Designing a minibinder against a Marinomonas YdhG-like protein

The target is a YdhG-like domain-containing protein from an unclassified Marinomonas, and the sequence used may cover just one domain. Its binding site is mostly helical, with a few loop residues, and mixes hydrophobic side chains with charged and polar ones. All structures and outcomes here are computed, and none rests on a binding measurement.

Target sequence: MQALTSSLMLQDYLEKLPIHVKDDFEEIVSLMSLIAPDATLSLKSGMPLFEIDHEGLFGLAARSGYLSLYIPDSELLSHFEERLQPAQMGSDCFHFENLDKMNLNVIAELLSRVKSDLVHKIQHKKIDLH

Starting binder, 66 residues: SRRRRAFEILIDALNKMLSGKPDEIIEKELRAHREVLSEDEFRDVLAAIADNPKLRAIAEKFAREM

The binder initially meets the site with two helices. Each mutant is made from the best binder so far, called the working design, and is compared with it.

The first mutant pairs R2E with H33F and is predicted to weaken affinity greatly. Binder Arg2, in helix 1, forms salt bridges with target Glu27 and Asp100, while His33, in helix 2, hydrogen-bonds to the backbone of target Leu34. The mutant has no reliable pose. Glutamate would face like charges and phenylalanine cannot make that hydrogen bond, so either could be responsible.

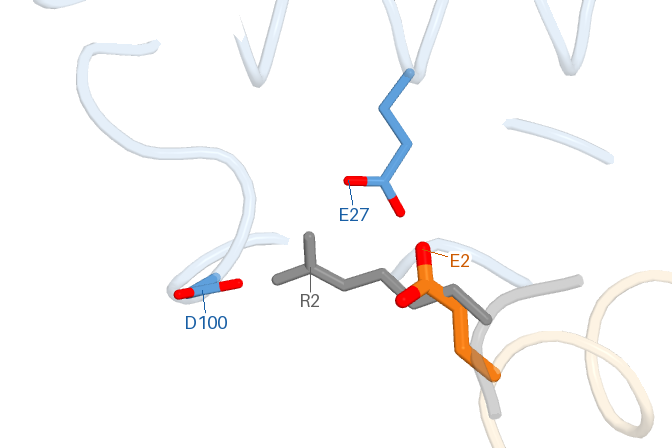
R2E laid onto the earlier pose near target Glu27 and Asp100, with the old side chain gray, the new one orange and target residues blue. Throughout, dashed lines are the polar contacts of just the one model drawn; the text counts only contacts that most of the models share.

The M17Q mutant looks like a step backward in predicted binding. Met17, in binder helix 1, rests against target Lys115, Ser116 and Val119, whereas the glutamine version cannot be placed with confidence. A polar amide probably suits this patch less than methionine's flexible, nonpolar chain.

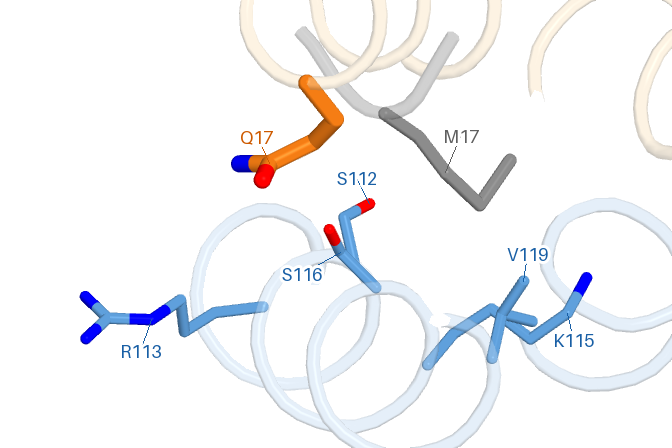
M17Q with target Ser112, Arg113, Lys115, Ser116 and Val119.

Carrying A6L, the binder is expected to bind more strongly than the working design. Ala6 in helix 1 hardly reaches target Leu31 and Leu34, but leucine packs against both and against Ser30, apparently filling a hydrophobic gap. The pose shifts, and binder Arg2 loses its salt bridges while Arg5 gains one with target Glu27. A6L is carried forward.

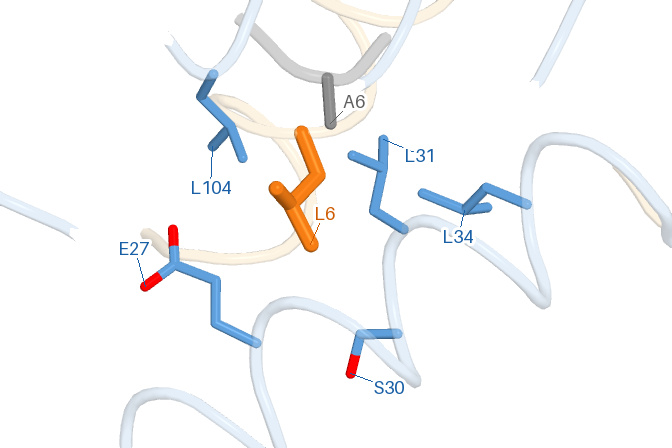
A6L with target Glu27, Ser30, Leu31, Leu34 and Leu104.

For M17Q combined with I25A, the computed verdict on binding is unfavorable. In the shifted pose, binder Met17 lies against target Glu109, Ser112 and Arg113, and glutamine lies against Ser112 and Ser116 instead. Shortening Ile25 in helix 2 removes its contact with target His120. Lost nonpolar packing is plausible at both positions, but their shares cannot be separated.

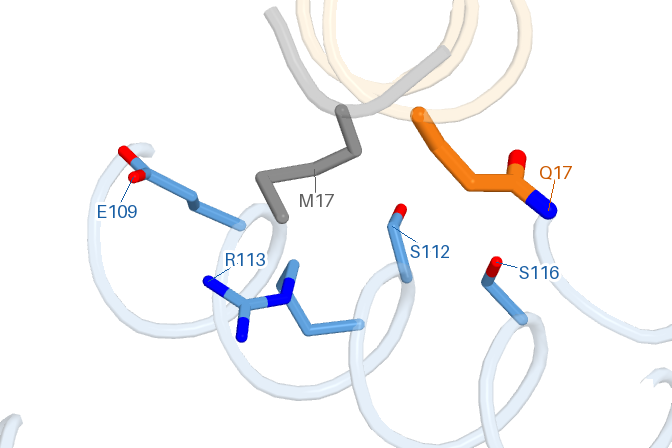
M17Q with target Glu109, Ser112, Arg113 and Ser116.

Between E29W and the working design, the working design has a large predicted advantage. Glu29 in binder helix 2 forms a salt bridge with target Lys115. Tryptophan gives up the charge and adds a bulky ring, and no dependable pose emerges.

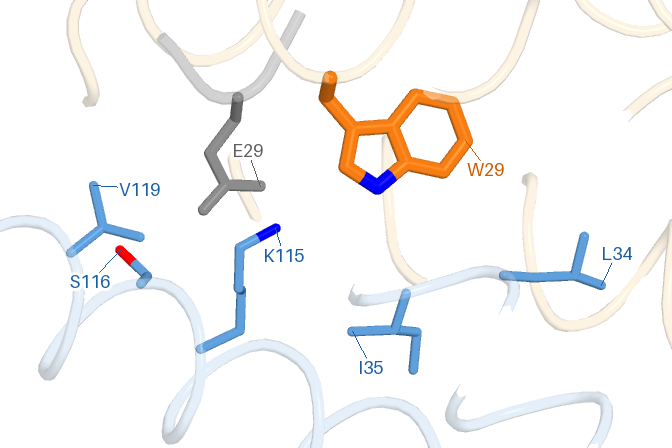
E29W with target Leu34, Ile35, Lys115, Ser116 and Val119.

I9G lowers the predicted affinity. Ile9 in binder helix 1 packs against target Leu104 and Asn105, while glycine only grazes the surface. Binder Arg2 and Arg5 gain salt bridges, but Leu6, Met17 and Ala32 each lose a contact. Glycine offers no side chain for packing and may also loosen the helix.

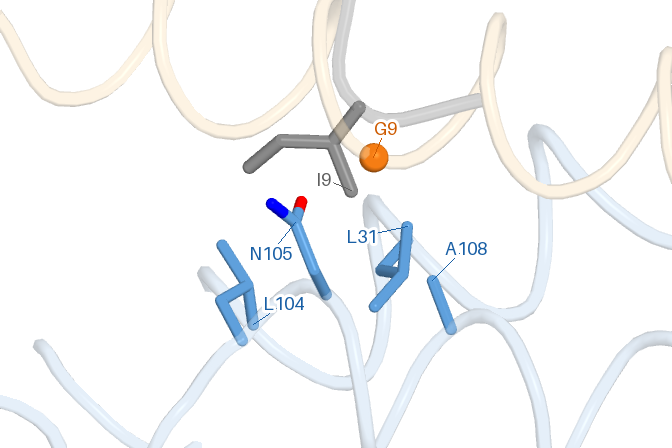
I9G with target Leu31, Leu104, Asn105 and Ala108.

The L6V mutant looks like a major setback in the model. Leucine's fit against target Ser30, Leu31 and Leu34 gives way to an uncertain pose. Valine is hydrophobic too, but it is shorter and branches next to the backbone, which probably suits both this patch and the helix less well.

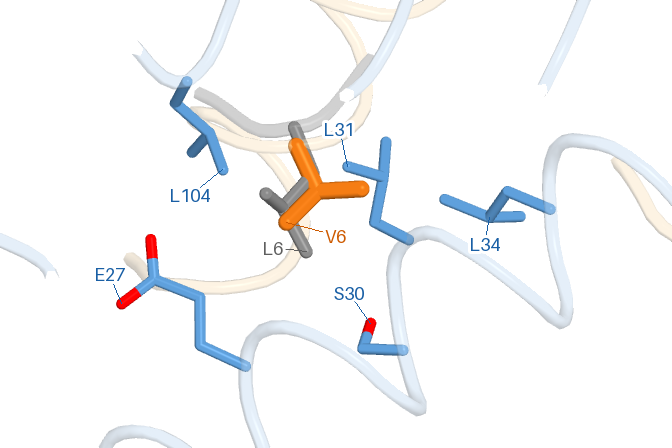
L6V with target Glu27, Ser30, Leu31, Leu34 and Leu104.

With K21W, the modelled interaction is much stronger than that of the working design. Lys21, in the loop between the binder's first two helices, forms a salt bridge with target Asp117. Tryptophan trades this for packing against target Ser116 and Val119, and burying its broad ring likely pays more than an exposed charge pair does. Binder Arg2 also regains target Glu27, and Met17 and Ile25 pick up target Lys115 and Gln123, respectively. K21W joins the working design.

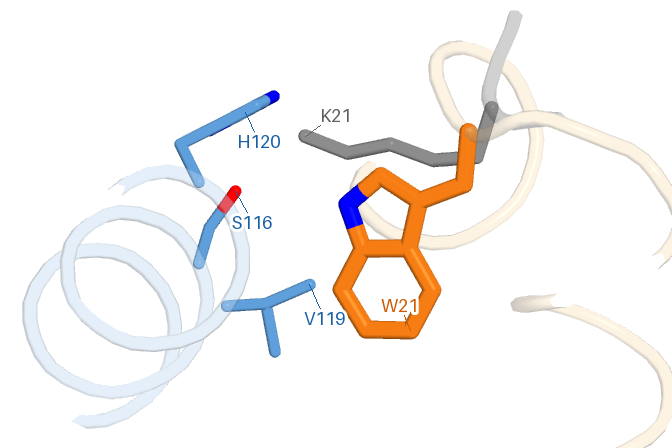
K21W with target Ser116, Val119 and His120, the old binder laid onto the new pose.

Looking at L6V together with H33F, the predicted verdict is strongly unfavorable. Valine keeps leucine's contacts with target Glu27 and Leu31, so the contacts at position 6 explain little. Phenylalanine packs against target Leu34 and Pro37 but forfeits the backbone hydrogen bond, and binder Val36 loses Pro37. Since L6V has already done badly alone, the drop cannot be pinned on H33F.

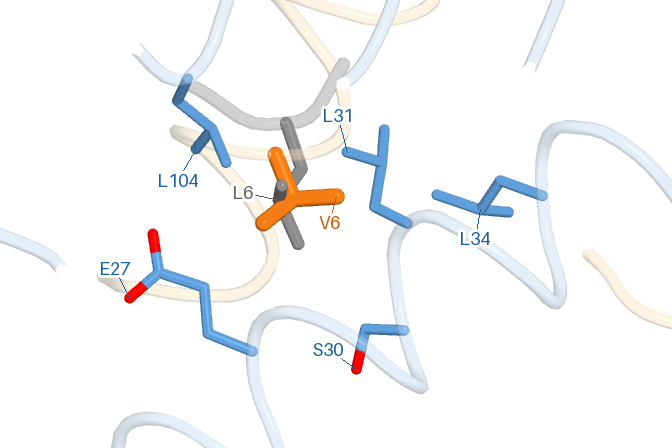
L6V with target Glu27, Ser30, Leu31, Leu34 and Leu104.

Comparing E29D with the working design, predicted binding favors the working design by a wide margin. Binder Glu29 touches target Pro37 and pairs with Lys115, despite the like charge of Asp38 nearby. Aspartate holds no steady contact, and the binder adopts a different pose. Taken with E29W, this suggests that the position needs both the charge and the reach of glutamate.

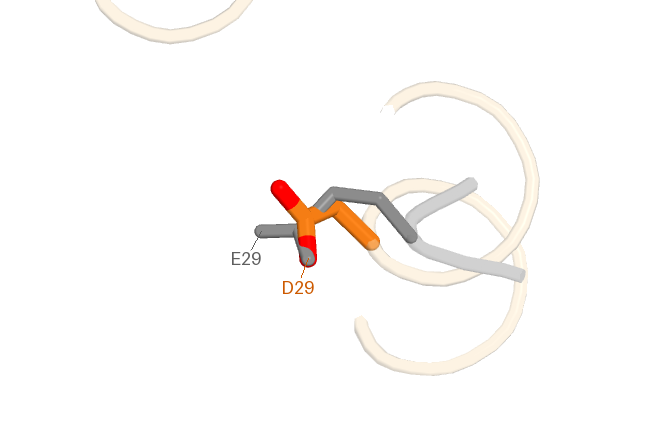
E29D, with the old binder laid onto the new pose and no target residue near enough to draw.

A13V is predicted to reduce affinity sharply. Ala13 in binder helix 1 just brushes target Ser112. With valine the pose changes and the residue has no lasting contact, perhaps because a branched side chain cannot fit where the helix passes close to the target.

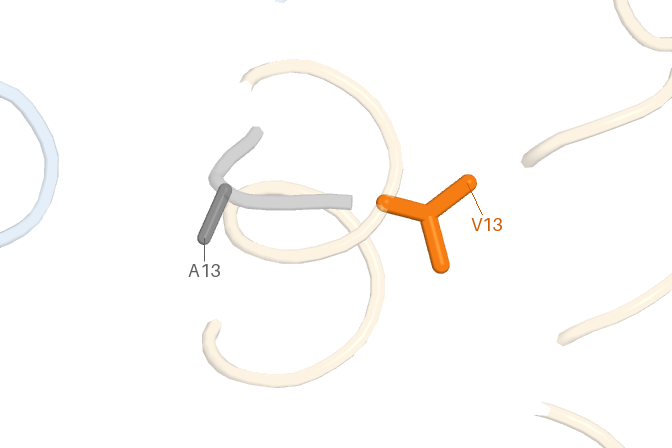
A13V, with the old binder laid onto the new pose and no target residue near enough to draw.

The A32V mutant comes out as a step down in computed binding. Ala32 in binder helix 2 sits against target Pro37 and Asp38, and valine keeps only Pro37, although binder Lys16 gains a salt bridge with target Glu109. The extra bulk may keep the helix from settling against this target loop.

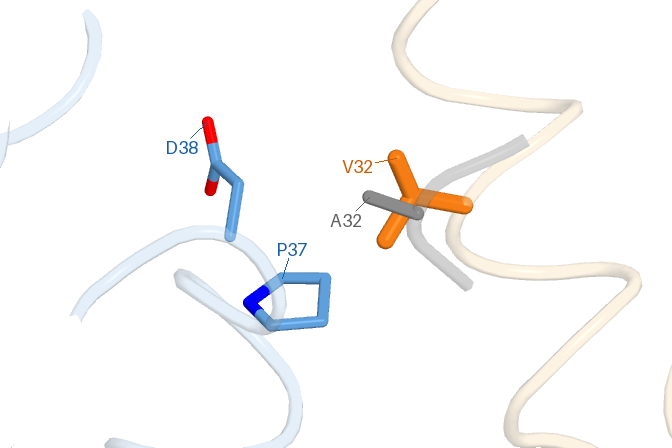
A32V with target Pro37 and Asp38.

Carrying I9A and L37A, the binder is predicted to hold the target more tightly than the working design does. Ile9 here packs against target Leu104, and alanine touches both Leu104 and Asn105. Binder position 37, in a loop, only skims target Leu34 before and after. Binder Arg2, Arg5 and Leu6 gain contacts with target Leu99, Asp100 and Leu104, respectively, while His33 loses Pro37. Alanine at position 9 may let helix 1 sit closer while keeping the methyl group that glycine lacks, but neither mutation is tested alone. Both are kept.

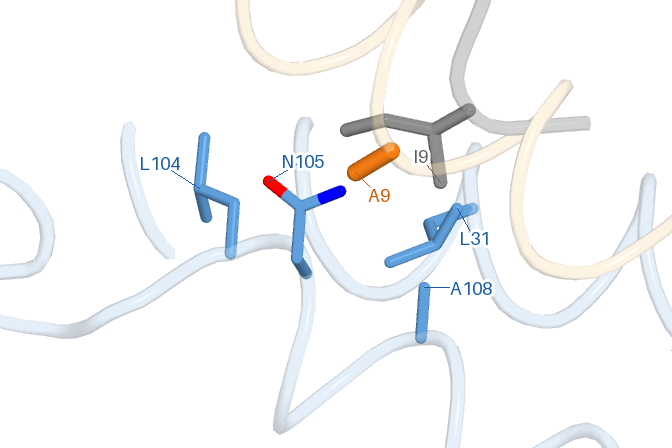
I9A with target Leu31, Leu104, Asn105 and Ala108.

For E8A, the computed binding verdict is neutral. Position 8 in binder helix 1 hardly meets target Asn105 as either glutamate or alanine, so there is probably little to lose. Binder His33 regains target Pro37 without apparent benefit, and the working design stays.

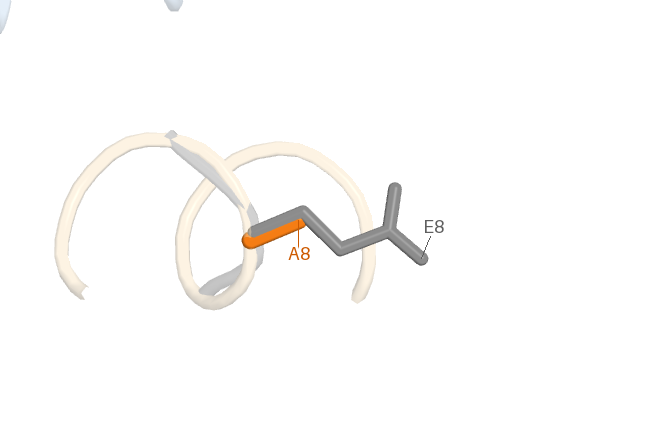
E8A, with no target residue near enough to draw.

Set against L6G with E8I, the working design is far ahead in predicted binding. Binder Leu6 packs against target Glu27, Leu31 and Leu104, which glycine scarcely touches, and Ile8 finds no steady partner. Binder Arg2 and Trp21 also lose contacts with target Leu99 and Lys115, respectively. Losing the leucine is the likelier cause, though E8I is not isolated.

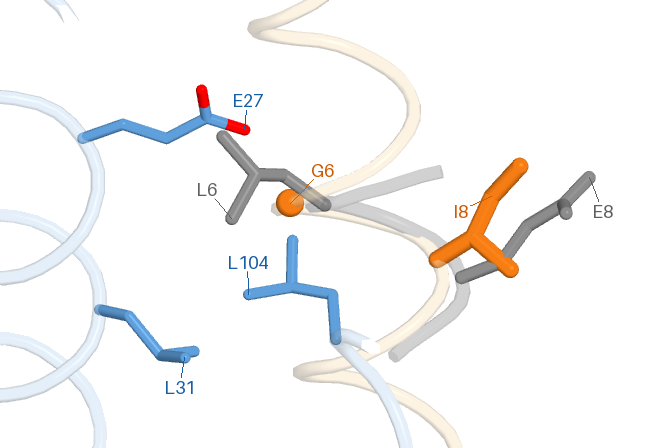
L6G and E8I with target Glu27, Leu31 and Leu104.

E8S leaves predicted affinity about where it is. Serine, like glutamate, only brushes target Asn105, and a new hydrogen bond from binder Asp12 to that residue brings no clear gain. The mutation is not kept.

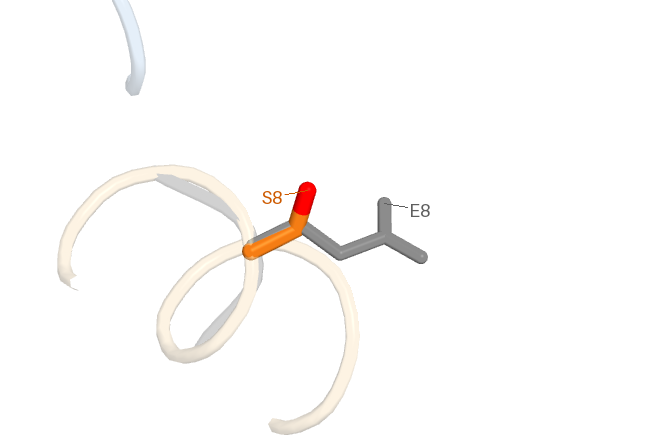
E8S, with no target residue near enough to draw.

The best design overall carries A6L, I9A, K21W and L37A. Its interface is modelled with confidence, and it is predicted to bind far better than the starting binder.

Final sequence: SRRRRLFEALIDALNKMLSGWPDEIIEKELRAHREVASEDEFRDVLAAIADNPKLRAIAEKFAREM

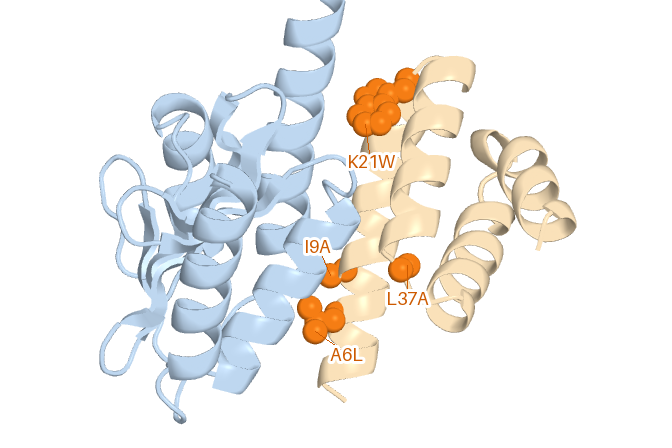
The whole final complex, with the target pale blue, the binder pale orange and side chains that differ from the start as orange spheres.

The predictions favor hydrophobic anchors at two well-separated binder positions. Leucine at position 6 lies against target Glu27, Leu31 and Leu104, with binder Leu10 beside it on target Leu31 and Leu34. Tryptophan at position 21 covers target Lys115, Ser116 and Val119 and hydrogen-bonds to Ser116, supported by methionine at position 17. Where the binder passes close to the target, at positions 13 and 32, alanine is preferred to valine. Alanine also works at position 9, though it arrives together with L37A.

Around these, the predictions favor complementary charges and one backbone hydrogen bond. Binder Arg2 and Arg5 face the acidic patch of target Asp24, Glu27 and Asp100, binder Glu29 reaches target Lys115, and binder His33 bonds to the backbone of target Leu34. The case for Arg2 and His33 rests only on contacts and double mutants. Position 8 accepts glutamate, alanine or serine. The changes to avoid are shortening Leu6, putting glycine at position 9 or glutamine at 17, adding branched bulk at 13 or 32, and replacing Glu29 with a shorter acid or a large aromatic.